# Refining a nanobody against a putative phosphoserine phosphatase

Target, putative phosphoserine phosphatase 2 from Acidobacteriota: MTPLFLLRHGPTSASASGAPLGRLDLSVNADGQAAWPSVKAYLQQLGIQRVLTSELQRARVHALDLGLPCLVLKDLGEQAFGEWEGLPWDQVPGAETYFQNPVLGTPPGGESFARCASRALLAVQGALDGEQSTLVLAHGGPLRAILAHFLGLGLERALDLAWQPFGLTKLEVFGPNRAVLRYHNLPLA

Starting nanobody (VHH): DVQLVESGGGLVQAGGSLGLSCAASGTISDYSIMGWYRQAPGKQREMVATSETDGSTAYADSAKGRFTISRDNAKNTVYLQMNSLKPEDTAVYYCNYDSFDSNLKISAYWGQGTQVTVSS

A model of the two together, with the target as the first chain:
Amino acid sequence: MTPLFLLRHGPTSASASGAPLGRLDLSVNADGQAAWPSVKAYLQQLGIQRVLTSELQRARVHALDLGLPCLVLKDLGEQAFGEWEGLPWDQVPGAETYFQNPVLGTPPGGESFARCASRALLAVQGALDGEQSTLVLAHGGPLRAILAHFLGLGLERALDLAWQPFGLTKLEVFGPNRAVLRYHNLPLA
Amino acid sequence: DVQLVESGGGLVQAGGSLGLSCAASGTISDYSIMGWYRQAPGKQREMVATSETDGSTAYADSAKGRFTISRDNAKNTVYLQMNSLKPEDTAVYYCNYDSFDSNLKISAYWGQGTQVTVSS
């Protein structure tokens, strides 16, 4: 079995409001930057051989700071929320309707969670070699899709997975869609 | 099972146009994502454009303004119109079909690929 670690990026300035960020390129906030040295030290004990991340700086900057071979994959970016990006949910037109079908609903100018999951799974499956212990440092949407895929869950159940900033999940992969879940959402900060 | 048949590839001079099509047959899901991905030698497969059953589309930045995806749900067929082609568009283009079961679990299907070559 090959270890696969899934880490959600650190907190941003939007973390308290929960506003959908999507493609907005915010940095990890000051608290997250202060926590990163201890998060990094923990990750360095895990025998990780390479890193996959997105192009968005809230994931990419820390992924690169690990000093391991790192592949930046655009398709690991967070679900695009289009015109809703940066708006608190109570200011989003049609939020109630969206949350009645959050897998297939498409924000104006954005993408569905189904589309996000499709591209994230392709990116990860194309990059995993089945031999190297890998860390994926990315966003809540893509990480939920990846975890659900390896556990045989549908995307509605993927959205039931709580995942905090700097929450770590460990899988032991033994097939292209098969893994043992060792732990989920371990708080590193 | 879903089978995908791509057509329309070939050789074209820079600045030219090509149309690709991909027909899906077999067990067709009520909701699906169809799209085009490409892979140049030594590079990873990348998204070019996708179309969801509801008509929603997505494009890679390299494709925006030059390529247009369209979909005929009655024929289970997706099309890619490629205009203003550049040598860097040279790749094998793959049709993709993501089916979603009643729990919205994804199963991915791929065509055999069609070569697009853009000469300078």

Residues are numbered sequentially along each chain, not by an antibody scheme. All structures and binding effects described here were computed rather than measured.

The site centred on a helical stretch of the target containing A114, R115, A117, S118 and L122. Flanking it were the target's loop residues V103, L104, T106 and S112, and its segment from G152 to E156. The nanobody engaged this surface with all three CDRs. Its framework also took part: Y37 and W110 packed on target L122, and D61 formed a salt bridge with target K74.

Each step mutated the running best, initially the starting nanobody, and was compared with it.

## Step 1: F100Q

Binder F100, in CDR3, packed against target A114 and L155. In the computational screen, F100Q was predicted to weaken binding greatly. The nanobody adopted a different pose, with Q100 lying against target L71 and hydrogen bonding to the backbone of C70 and V72. A polar amide was probably a poor substitute for a ring on the original nonpolar patch. The mutation was dropped.

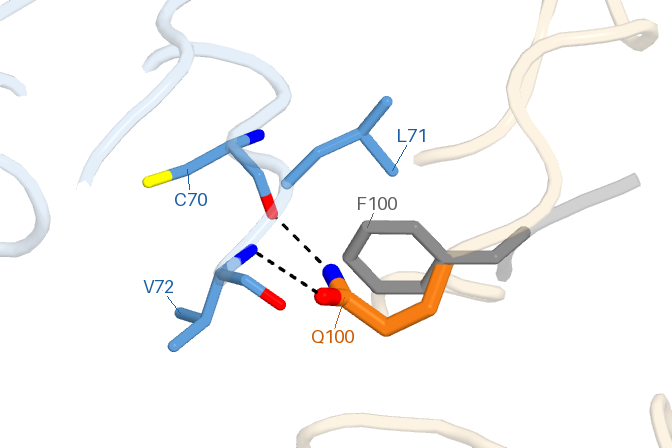
F100Q near target C70, L71 and V72, with the old binder laid onto the new pose, the old side chain gray, the new one orange and target residues blue. Throughout, dashed lines are the polar contacts of just the one model drawn; the discussion ignores those that don't recur across predictions.

## Step 2: Y31M/T50D

Binder Y31, in CDR1, rested on target L104 and A114, while T50, in CDR2, hydrogen bonded to target R115. Predicted affinity fell sharply with Y31M/T50D. M31 reached only L104. D50 packed and formed a salt bridge with R115, which binder E52 now also leaned on. The new charge pairing may have failed to offset the lost ring, but the mutations could not be judged separately. Neither was kept.

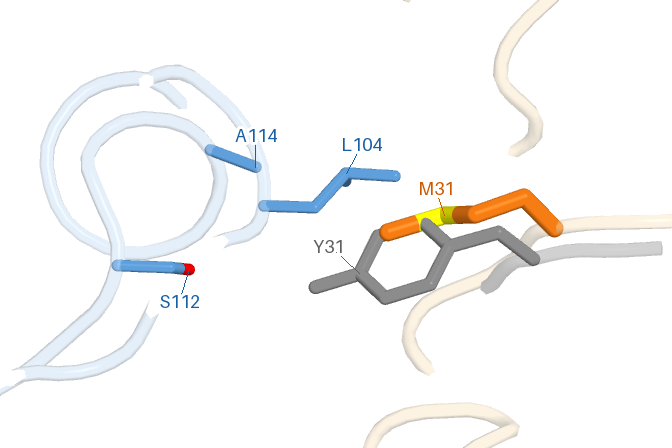
Y31M with target L104, S112 and A114.

## Step 3: N103K

The backbone of binder N103, in CDR3, hydrogen bonded to the backbone of target L155. The N103K variant was expected to bind about as strongly as the running best. K103 only grazed target G154, L155 and E156, and the hydrogen bond was no longer seen, suggesting that this bond contributed little. The running best retained N103.

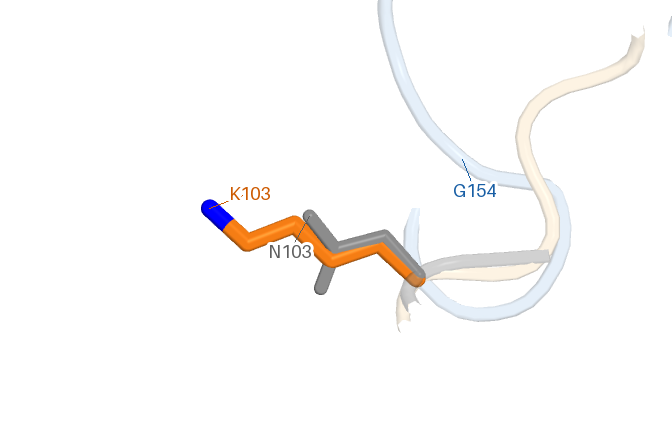
N103K beside target G154.

## Step 4: Y31S

This step replaced only Y31, the binder's ring on target L104 and A114. The model's estimate was that Y31S would weaken binding substantially. S31 scarcely reached L104. Elsewhere, binder I106 lost its packing on target A117, while binder R45 settled against target L122. Serine was probably too small to cover the surface that the ring had occupied, and it was not kept.

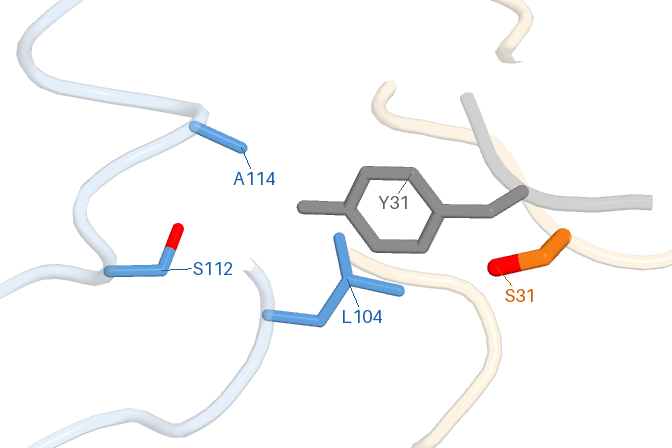
Y31S with target L104, S112 and A114.

## Step 5: Y31R/D54E

Binder Y31, which spanned target L104 and A114, was mutated along with D54, a CDR2 residue that brushed target T106. With Y31R/D54E, computed affinity dropped far below that of the running best. R31 packed on L104 alone and E54 found no stable partner, although binder E52 gained packing and a salt bridge with target R115. Arginine, like methionine, may have lacked the shape to cover A114 as well, but D54E could have shared the blame. Both were discarded.

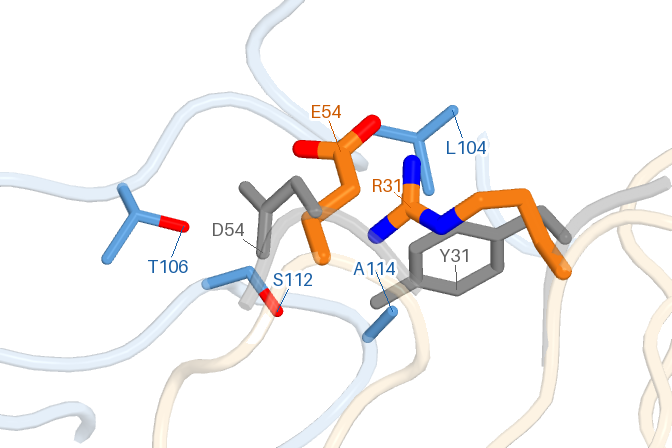
Y31R/D54E with target L104, T106, S112 and A114.

## Step 6: Y31F

Y31F removed just the hydroxyl from the binder side chain lying on target L104 and A114. Introducing it left predicted affinity essentially unchanged. F31 preserved the packing on both residues, which methionine, serine and arginine had not. The aromatic ring therefore seemed to be what mattered, with the hydroxyl dispensable. Y31 stayed in the running best.

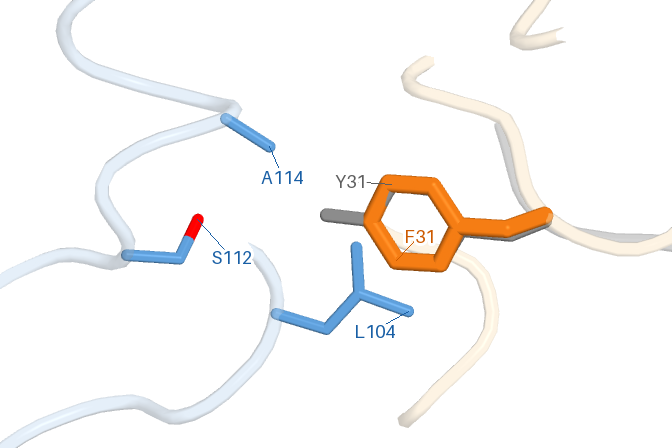
Y31F with target L104, S112 and A114.

## Step 7: S107T

Binder S107, in CDR3, had no lasting contact with the target. In the screen, S107T was predicted to leave binding about the same. T107 made no stable contact either, so its extra methyl group presumably had nothing to pack against. It was not carried forward.

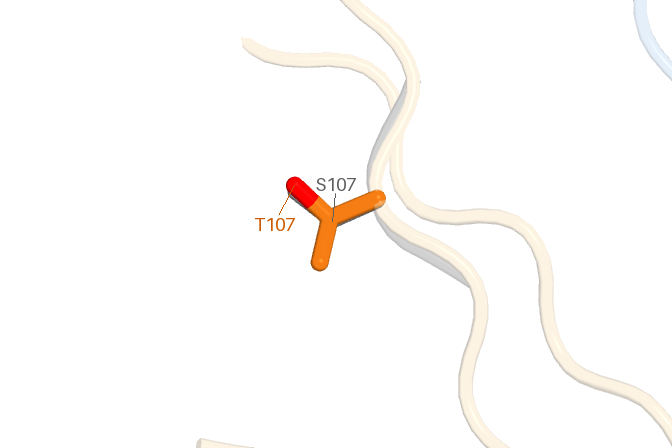
S107T, with no target residue close enough to be drawn.

## Step 8: Y31R/K105S/I106V

Binder Y31 contacted target L104 and A114. In CDR3, K105 lay against target G152, and I106 against target A117 and L155. Y31R/K105S/I106V came with a large loss of predicted affinity. The model could not place this nanobody with confidence, so no new contacts could be read. Removing the CDR1 ring while shortening CDR3 side chains may have stripped away too much packing. All three mutations were dropped.

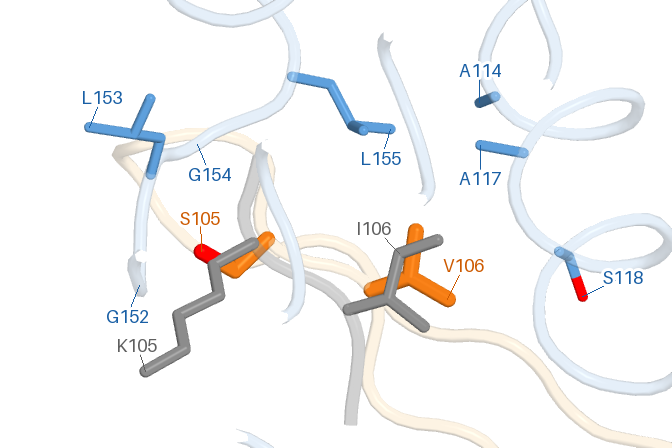
K105S/I106V with target residues including A117, G152 and L155.

## Step 9: F100I

F100I put a branched aliphatic side chain in place of the binder's ring on target A114 and L155. This variant was expected to bind much less strongly. I100 made only glancing contact with target L104 and A114, and binder Y31 lost A114, although binder E46 gained a salt bridge with target K74. Taken with F100Q, this suggested that the position needed the ring's reach and flat shape as well as its nonpolar character. F100 was retained.

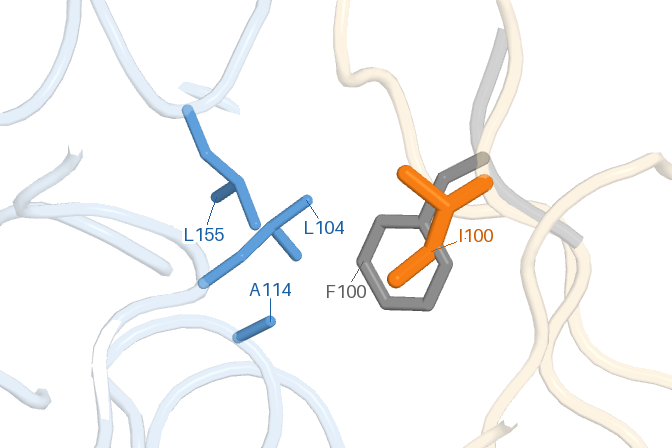
F100I with target L104, A114 and L155.

## Step 10: E52Y/F100V/L104G

Binder E52, in CDR2, hydrogen bonded to target S112, and F100 covered target A114 and L155. The binder's L104, in CDR3, packed on the target's V103, L104 and E156 and made a backbone hydrogen bond with its L155. The estimate for E52Y/F100V/L104G was far weaker binding. No reliable pose emerged. Losing F100 fitted the earlier results, but any of the three mutations could have contributed, and none was kept.

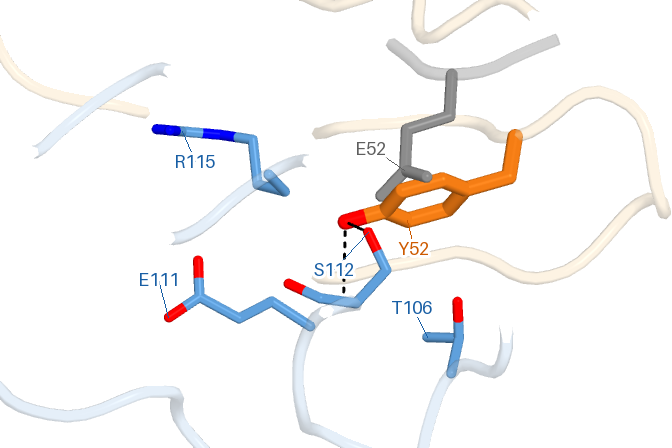
E52Y with target T106, E111, S112 and R115.

## Step 11: L104Y/A108P

Binder L104 sat against target V103, L104 and E156, its backbone paired with that of target L155. Binder A108, also in CDR3, had no steady partner. With L104Y/A108P, predicted affinity rose above that of the running best.

Y104 preserved the leucine's contacts and added packing on target L155. P108 made no stable contact, and binder I33 lost its packing on target A114. The larger ring may have filled the site better, while proline, which restricts backbone motion, may have stiffened CDR3. Neither was tested alone, and the pair entered the running best together.

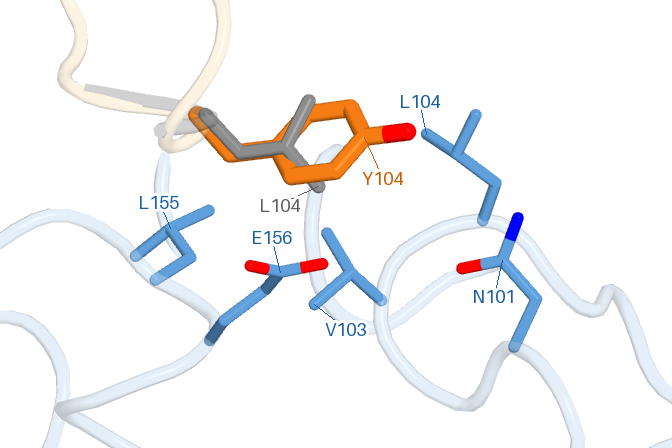
L104Y with target N101, V103, L104, L155 and E156.

## Step 12: S56Y

Binder S56, in CDR2, touched target T106 only lightly. Introducing S56Y lowered predicted affinity. Y56 packed on target T106 and R115 and hydrogen bonded to the backbone of target G110, but binder E52 lost its hydrogen bond to target S112. The bulky ring may have made its own contacts at that neighbour's expense. It was not kept.

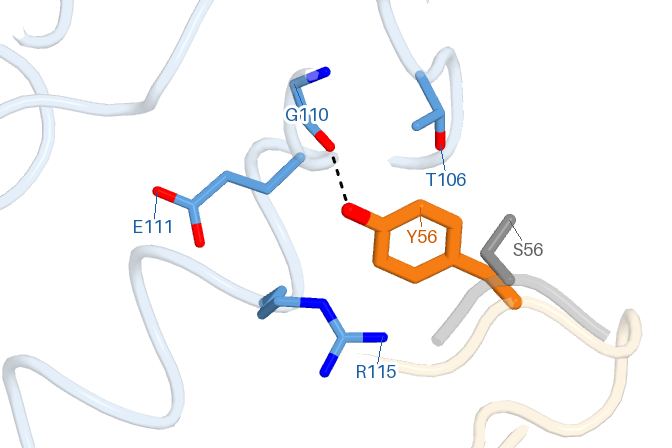
S56Y with target T106, G110, E111 and R115.

## Step 13: S56N

The same binder serine, at the edge of target T106, was next replaced by asparagine. In the screen, S56N was predicted to strengthen binding. N56 both packed on T106 and hydrogen bonded to it, with no loss elsewhere. It seemed to reach further than serine without the disturbance that came with tyrosine. This variant became the running best.

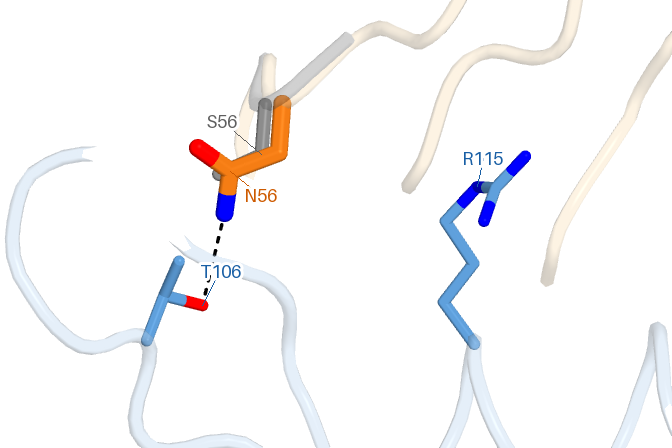
S56N with target T106 and R115.

## Step 14: S32N/N56K/D98N

Binder S32, in CDR1, had no stable target contact. N56 packed and hydrogen bonded with target T106, and D98, in CDR3, hydrogen bonded to target S118. S32N/N56K/D98N improved predicted affinity.

N32 still had no partner, K56 kept only the packing on T106, and N98 merely skimmed target S118 and L122. Binder P108 now packed on L122. That contact may have helped, as may the more positive net charge, but with hydrogen bonds lost the contacts did not clearly explain the gain. All three mutations were carried forward, with none singled out as the cause.

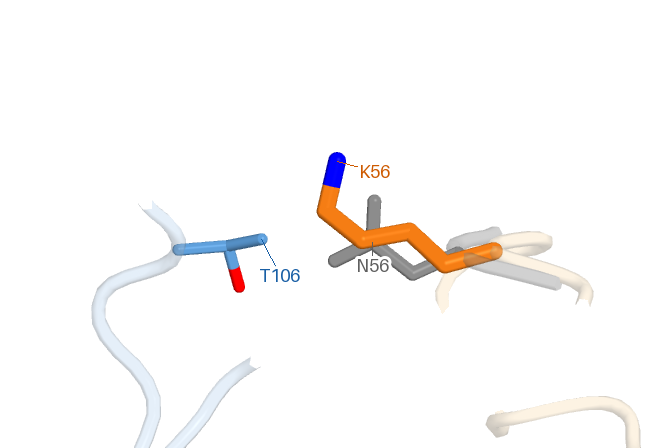
N56K beside target T106.

## Step 15: I33M

Binder I33, in CDR1, packed against target R115. The I33M variant was expected to bind less strongly. M33 kept that contact and also reached target S118, so the contacts did not account for the decline. One possibility was that flexible methionine cost more to hold in place than branched isoleucine. I33 was retained.

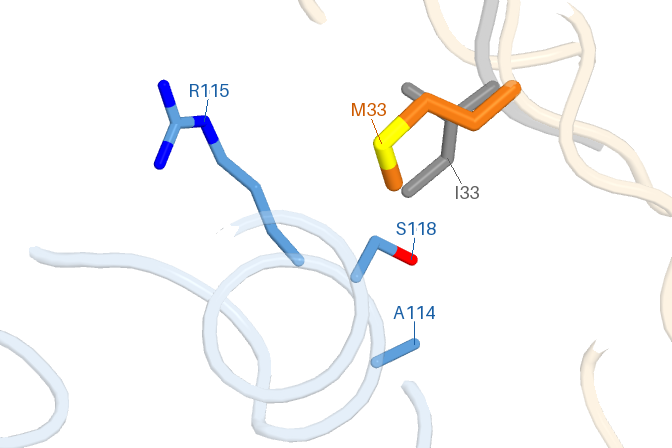
I33M with target A114, R115 and S118.

## Step 16: E52S

Binder E52 hydrogen bonded to target S112, close to target R115. The model's estimate was that E52S would weaken binding. S52 had no lasting contact with the target. It was probably too short to reach S112, and it also removed a negative charge near the arginine. This agreed with step 12, where the same hydrogen bond had been lost. E52 stayed.

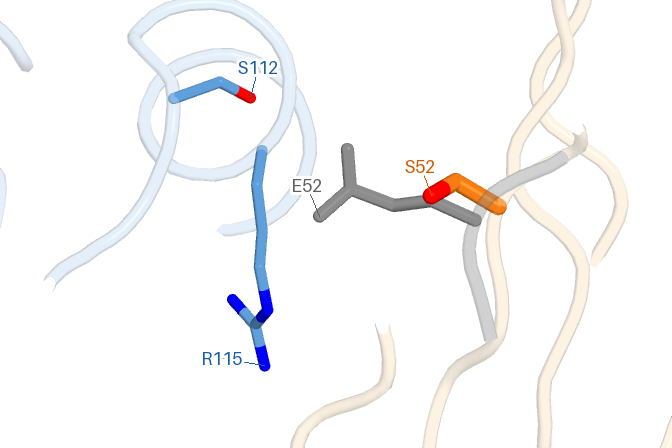
E52S with target S112 and R115.

## Step 17: F100I/N103R

Binder F100 still packed on target A114 and L155, and N103 still made its backbone hydrogen bond with L155. With F100I/N103R, computed affinity fell far below that of the running best. I100 hardly reached A114, and R103 only brushed target G154 and L155. Binder Y31 again lost A114, while binder N98 gained packing on target S118. F100I was the likelier cause, since it had produced a large predicted loss alone and a positive side chain at 103 had been tolerated in step 3. Both were dropped.

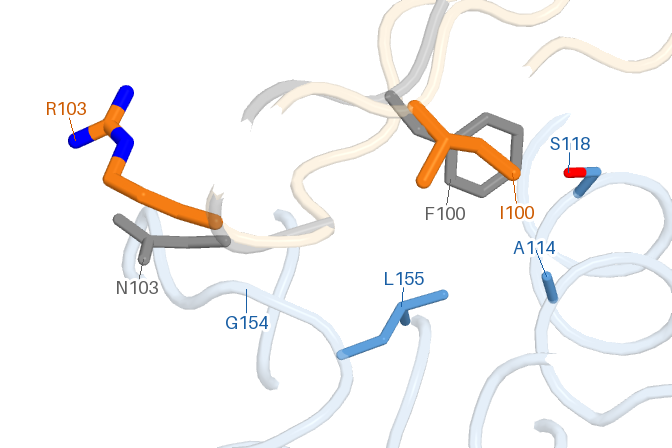
F100I/N103R with target A114, S118, G154 and L155.

## The resulting design

The best design overall came from step 14 and carried S32N/S56K/D98N/L104Y/A108P. Its interface was modelled with confidence, and it was predicted to bind far more strongly than the starting nanobody.

Final sequence: DVQLVESGGGLVQAGGSLGLSCAASGTISDYNIMGWYRQAPGKQREMVATSETDGKTAYADSAKGRFTISRDNAKNTVYLQMNSLKPEDTAVYYCNYNSFDSNYKISPYWGQGTQVTVSS

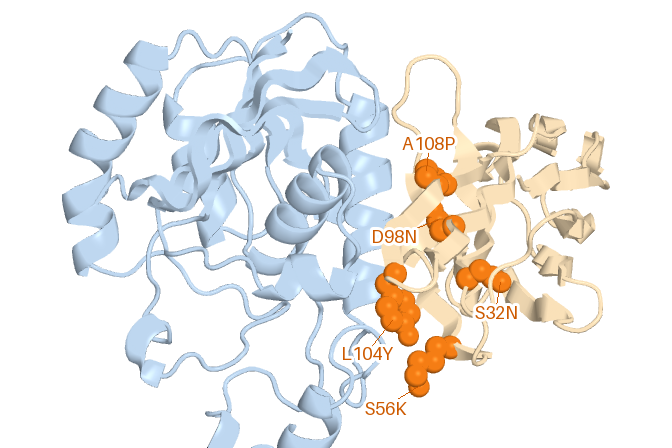
The whole final complex, with the target pale blue, the binder pale orange and side chains that differ from the start shown as orange spheres.

## What this target wants from a binder

Above all, the predictions favoured aromatic rings around target A114: tyrosine or phenylalanine at binder position 31, reaching target L104, and phenylalanine at 100, reaching target L155. Every variant that removed either ring fared far worse.

In CDR3, they favoured Y104 against target V103, L104, L155 and E156, introduced together with P108. The modelled interface also included binder I106 on target A117, L121 and L155, and binder Y37, P108 and W110 on target L122. Binder positions 103 and 107 tolerated lysine and threonine, respectively, without benefit.

On the polar side, the predictions favoured glutamate at binder position 52 for target S112, and isoleucine over methionine at 33, beside target R115. Position 56, facing target T106, suited asparagine, or lysine in combination with S32N/D98N. The hydrogen bond from binder T50 to target R115 and the salt bridge from binder D61 to target K74 were present in both the starting and final designs, though neither was tested alone.

The changes to avoid, by these predictions, were non-aromatic residues at binder positions 31 and 100, a short side chain at 52 and a bulky ring at 56. Extra contacts alone were a poor guide, since S56Y and I33M each added some and still lowered predicted affinity.